User: The target is a DUF317 domain-containing protein: MNWASWTTCGVFAGSGGVRTEEAGVVNGDLTVHTTWSDGQAEVAVQYSGASDWFTMAGSPVPCPSEEASRSFHQRVVEAVRTGGGSAVPVPHAVERDGAPAVE
The starting minibinder is: SVPMRMRFEMESGIVPNIEIVMPVDGYGEEIERFAREIERIIKKYNSPEGIEKFMRAQQKAAEKFARENGVTVTGSIRPIPKGENQ

Co-folded model of the target and the binder:
Amino acid sequence: MNWASWTTCGVFAGSGGVRTEEAGVVNGDLTVHTTWSDGQAEVAVQYSGASDWFTMAGSPVPCPSEEASRSFHQRVVEAVRTGGGSAVPVPHAVERDGAPAVE
Amino acid sequence: SVPMRMRFEMESGIVPNIEIVMPVDGYGEEIERFAREIERIIKKYNSPEGIEKFMRAQQKAAEKFARENGVTVTGSIRPIPKGENQ
């Protein structure tokens, strides 16, 4: 029953913002939250200081370990900083043997 | 920049770990104040029922610190590893 969560505060979305399921594209000073459990990572964002969480588009994604979820979270933070209406980055687990790509 | 890590233990069975990514120097007093605030929050919500309140309060403190100092703050929470085959 392993789980972990990762939260990065102070992330300013790049031009074009971040795509979410509930609120469309969000911009500004965001808090990024990744939860890992059951081999999956799910990403939510929140306007810093607010109460509502929005699911970042493209999550949950497969994520085989706690260590992988830390790396994935860091790549999510970078995607948020890039903006451009980004969704969660594609997991690297599909680079071999033709596993189906997500996105 | 150089990450600084602060690790705490809670009776609720979680291990909060906080990492601050910032410029190389300069934040000693602010970091000490932030660490004391995190310790206060841990003591206030140190129970299994308090985990959500701890996460919310810790996040608010981290957001304030990040905004005031122009840095990012990354926190992680995971279960305490019990029975590490010891």

Reply: Every structure and binding outcome here is a prediction, with no experimental measurement behind it.

User: In the first round, would E63F/V71I/T74H make the binder hold the target more firmly?

Reply: No, far less firmly, by prediction. Originally, binder E63 hydrogen-bonds to target T31 and the G49 backbone, V71 grazes target C9 and G10, and T74 hydrogen-bonds to target T8. The variant cannot be placed reliably, so its contacts are unknown and no single substitution can be blamed.

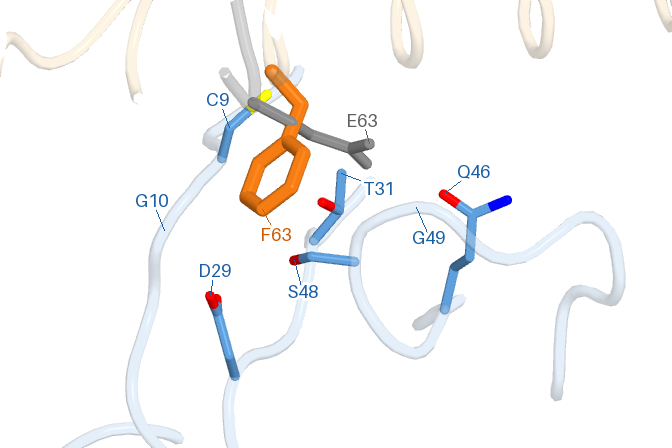
E63F near target C9, T31, S48 and G49, with the old side chain gray, the new one orange and target residues blue. Dashes in these pictures mark polar contacts in a single prediction; some don't hold up in repeat predictions, and the text doesn't count them.

User: Before I order T74A, does it hurt binding?

Reply: Yes, predicted binding suffers greatly, and no dependable bound arrangement emerges. Alanine lacks threonine's hydroxyl and branching, which suggests that the bond to target T8, threonine's preference for strands, or both, matter here.

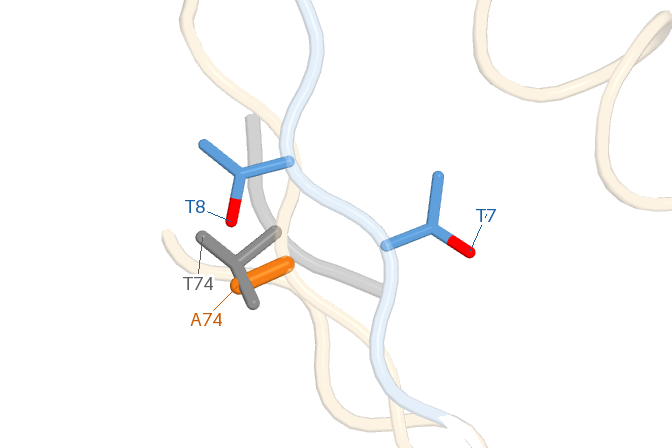
T74A beside target T7 and T8.

User: What does T74N do to the strength of the complex?

Reply: It is predicted to weaken it greatly, again leaving the binder's placement uncertain. Asparagine can form hydrogen bonds, so polarity alone seems insufficient to replace threonine opposite target T8.

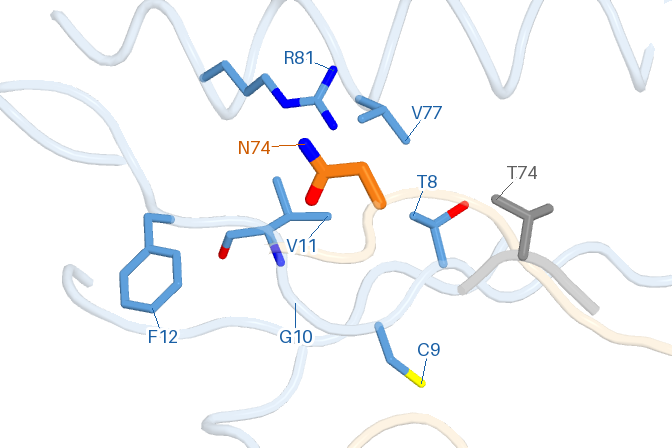
T74N overlaid on the earlier design's pose, near target T8, C9 and G10.

User: Would G75A give a firmer hold?

Reply: Yes, the modelled hold is firmer, and G75A enters the parent sequence. Both residues make a backbone hydrogen bond with target T7, so contacts don't explain the gain. Alanine, being less flexible, may steady the binder's third strand.

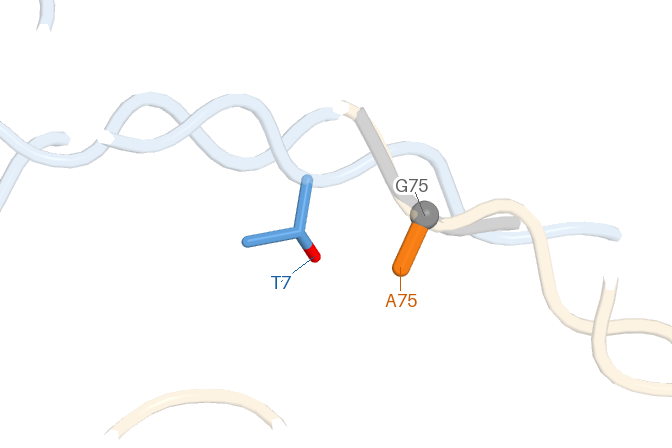
G75A beside target T7.

User: Does P16V/N17D/G50E hurt binding?

Reply: No, it is predicted to help, and all three join the parent sequence. None of these positions touches the target consistently, before or after. Elsewhere, binder M55 now meets target W3, and T72 shifts from target T8 to G10. The benefit may be indirect, and its source is unresolved.

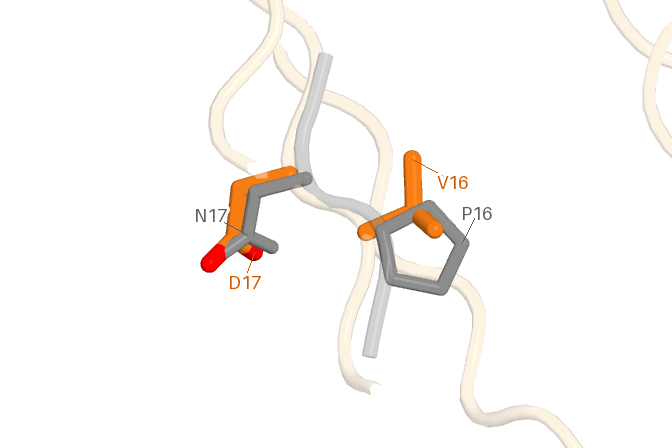
P16V and N17D, with no target residue near enough to draw.

User: How does M55W/A62W affect the complex's strength?

Reply: It weakens the computed complex greatly. Binder position 55 trades target W3 for contact and a hydrogen bond with T7. Binder A62 sits snugly against target C9, whereas W62 only brushes it. Two bulky rings may fit poorly along this face of the second helix.

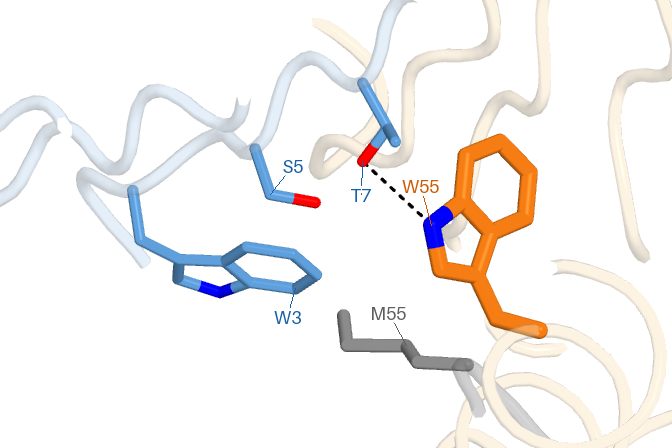
M55W near target W3, S5 and T7.

User: With I77V/P81K, would the binder hold on more firmly?

Reply: Yes, by prediction, and both are carried forward. Binder V77 keeps isoleucine's contact with target W3 and its backbone pairing with S5. K81 adds a salt bridge to target E66, where proline had no lasting contact. That charge pairing plausibly helps, though its effect isn't isolated.

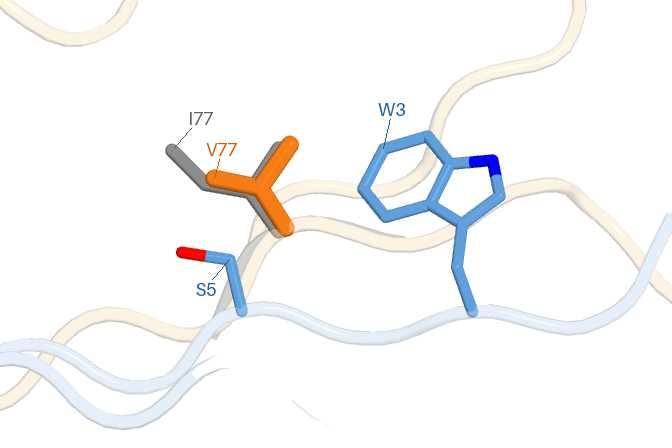
I77V beside target W3 and S5.

User: Before I41L/N46D/I51L goes on the order sheet, does it harm binding?

Reply: No, predicted binding improves, making this the parent sequence. Binder positions 41 and 46 still make no regular target contact, while L51 rests against target W3, which isoleucine only skimmed. Leucine's shape may reach the ring better, although three residues change together.

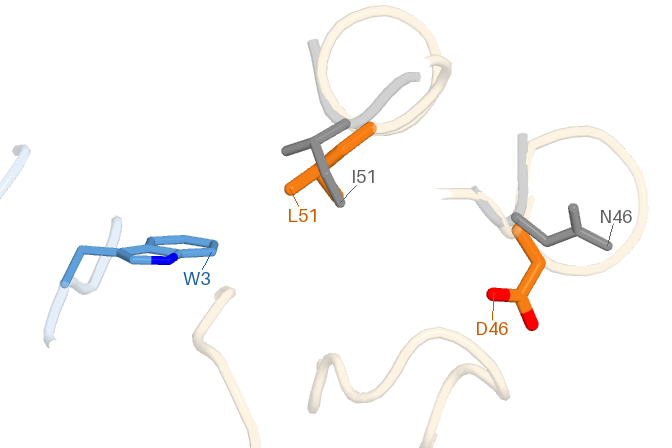
I51L and N46D, with target W3.

User: What does A62V/T74L/R78Y do to binding strength?

Reply: It lowers it sharply in the prediction. Binder V62 has looser contact with target C9, L74 loses the hydrogen bond to target T8, and Y78 keeps target A4 but loses the E66 salt bridge. Hydrogen bonds from binder Q59 to target Q46 and binder K60 to the target A50 backbone also disappear. Any of these could contribute.

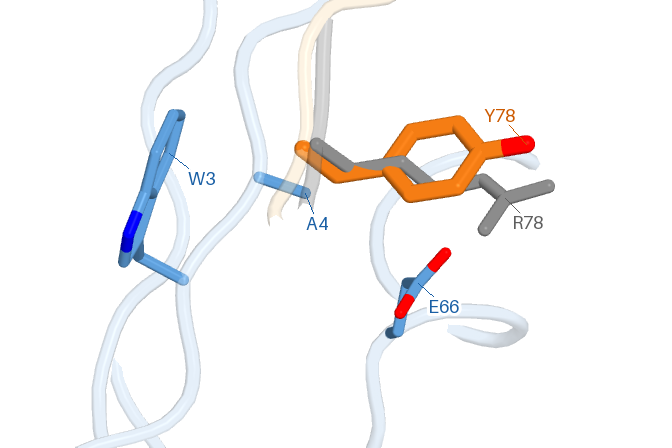
R78Y near target W3, A4 and E66.

User: Would E63K/R67E tighten the hold?

Reply: No, the expected hold is looser. Binder K63 touches target C9 and T31 and bonds to Q46, giving up glutamate's bonds to T31 and G49. Binder Q59 leaves target T31, Q46 and W53 for T7. Position 67 only grazes target S48 either way, so the rearranged polar network is a likely cause.

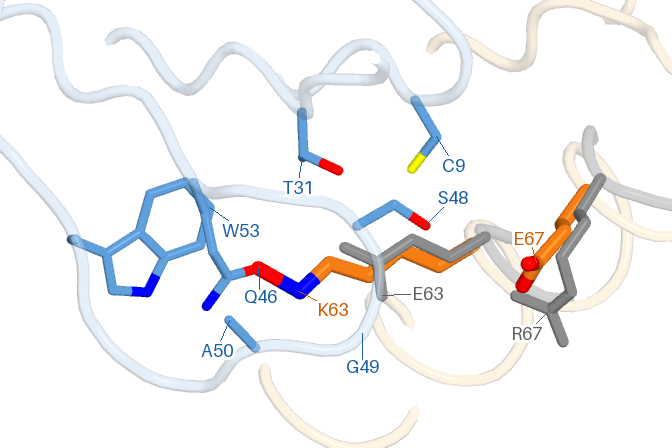
E63K and R67E near target T31, Q46, S48 and G49.

User: Does E63F alone hurt binding?

Reply: Yes, modelled binding suffers. Binder F63 lies against target S48 and G49 but loses glutamate's hydrogen bonds and C9 contact. Binder Q59 again switches to target T7, suggesting that glutamate helps organize the neighboring contacts too.

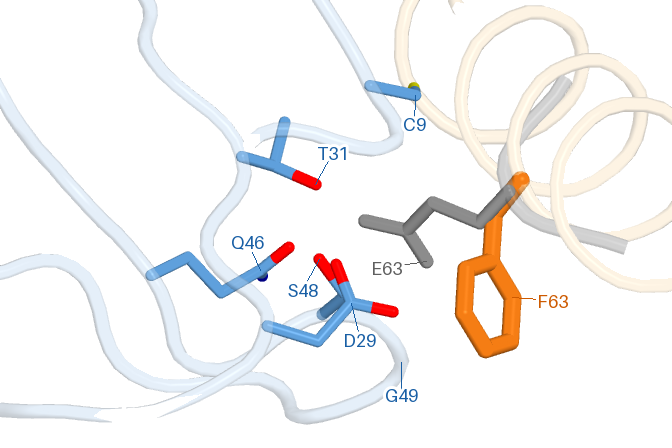
E63F near target C9, T31, Q46, S48 and G49.

User: What does T72F/T74H do to the complex?

Reply: It is predicted to weaken it greatly. Binder F72 extends from target G10 to V11 and R81, and H74 touches target T8 and still hydrogen-bonds to it. Binder K60 loses its bond to target A50, but the contacts hardly explain so large a drop.

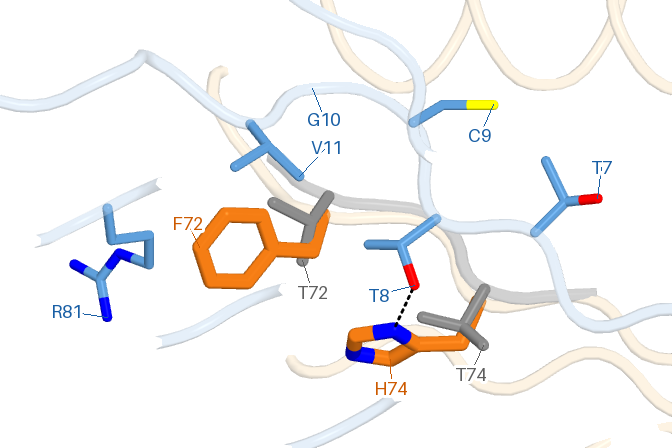
T72F and T74H near target T8, G10, V11 and R81.

User: Would the binder grip more firmly with V71T/T72L/V77M?

Reply: No, less firmly, by prediction. Binder positions 71 and 77 keep their contacts, L72 adds target T8 and V11 to G10, and binder K60 loses its bond to target A50. The cause is unclear, but extra contacts evidently don't guarantee improvement.

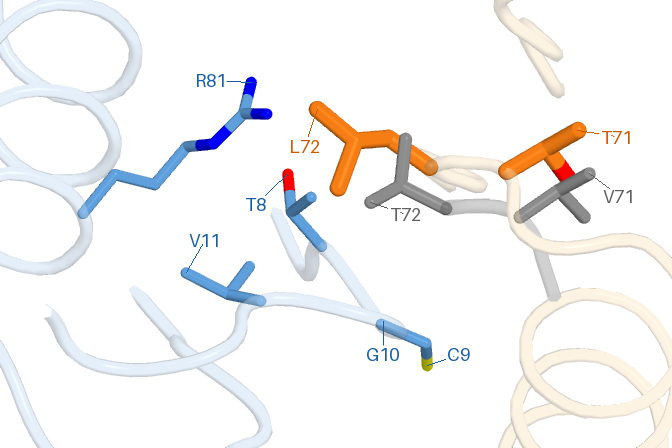
T72L and V71T near target T8, C9, G10 and V11.

User: Before I order K43E/S76P/K81P, does it cost binding?

Reply: Yes, predicted binding falls steeply, and the binder sits differently. Position 43 stays out of steady contact, P76 loses serine's contact with target W6, and P81 loses the bridge to target E66. Proline lacks a backbone NH and may distort the pairing strand at 76.

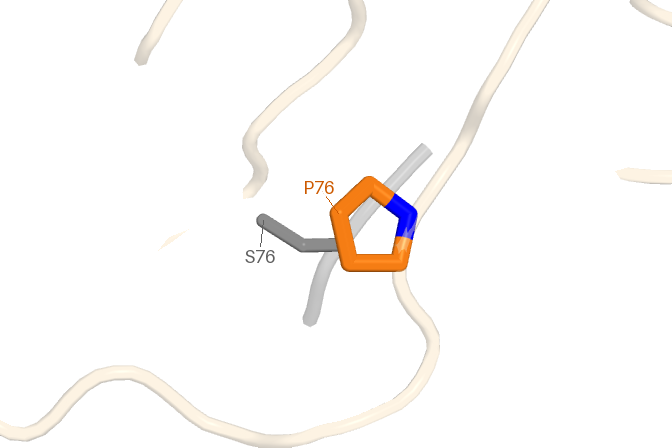
S76P with the old binder overlaid on the new pose and no target residue near enough to draw.

User: What does L51I do to the strength of the complex?

Reply: It weakens it in the prediction. Binder I51 only skims target W3, and binder K60 loses its bond to target A50. This reversal isolates position 51: the residues are equal in size, so leucine's advantage probably comes from where it branches.

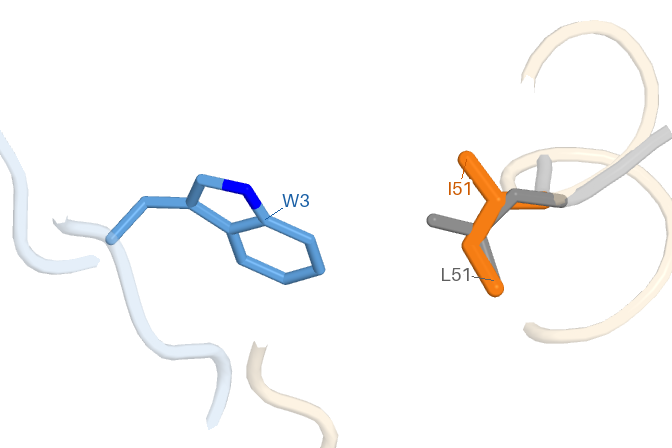
L51I beside target W3.

User: Would E63W/V73L/V77L hold the target more firmly?

Reply: No, the computed hold is weaker. Binder L73 and L77 preserve backbone pairing with target C9 and S5. W63 leans on target S48 and G49 without glutamate's hydrogen bonds, while binder Q59 and K60 lose theirs to target Q46 and A50. The resemblance to E63F suggests a shared cause, though the leucines may contribute.

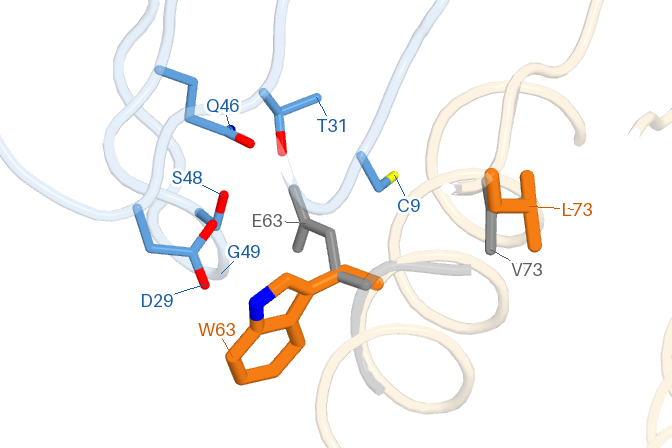
E63W and V73L near target C9, T31, S48 and G49.

User: Which design is best overall?

Reply: The parent sequence carrying P16V/N17D/I41L/N46D/G50E/I51L/G75A/I77V/P81K has a confidently modelled interface and is predicted to bind far better than the start: SVPMRMRFEMESGIVVDIEIVMPVDGYGEEIERFAREIERLIKKYDSPEELEKFMRAQQKAAEKFARENGVTVTASVRPIKKGENQ

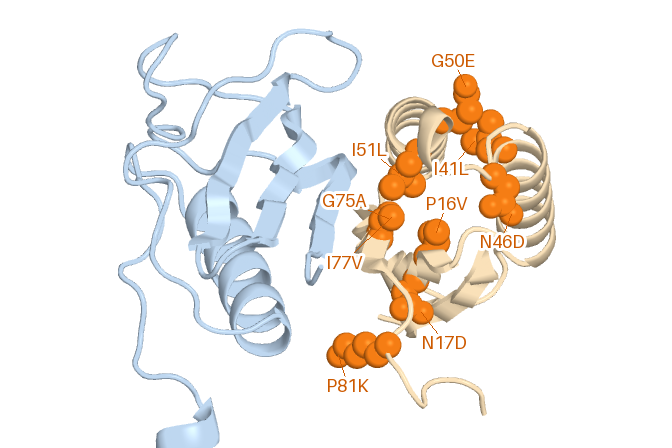
The whole final complex, with the target pale blue, the binder pale orange and side chains that differ from the start as orange spheres.

User: What does this target want from a binder?

Reply: The predictions favor a strand whose V73, A75 and V77 pair through the backbone with target C9, T7 and S5, with threonine at 74 bonding to target T8. Nonpolar binder residues I14, L51, V77 and P79 surround target W3, with leucine preferred over isoleucine at 51. Positive R78 and K81 meet target E66.

On the binder's helix, they favor small A62 and A66 against target C9, and polar Q59, K60 and E63 bonding to target Q46, A50, T31 and G49.

They disfavor alanine or asparagine at binder position 74 and phenylalanine at 63. Other replacements at those positions, bulk at 55, 62 or 72, proline at 76 and loss of charge at 78 or 81 also look unfavorable, though that evidence comes only from combined substitutions.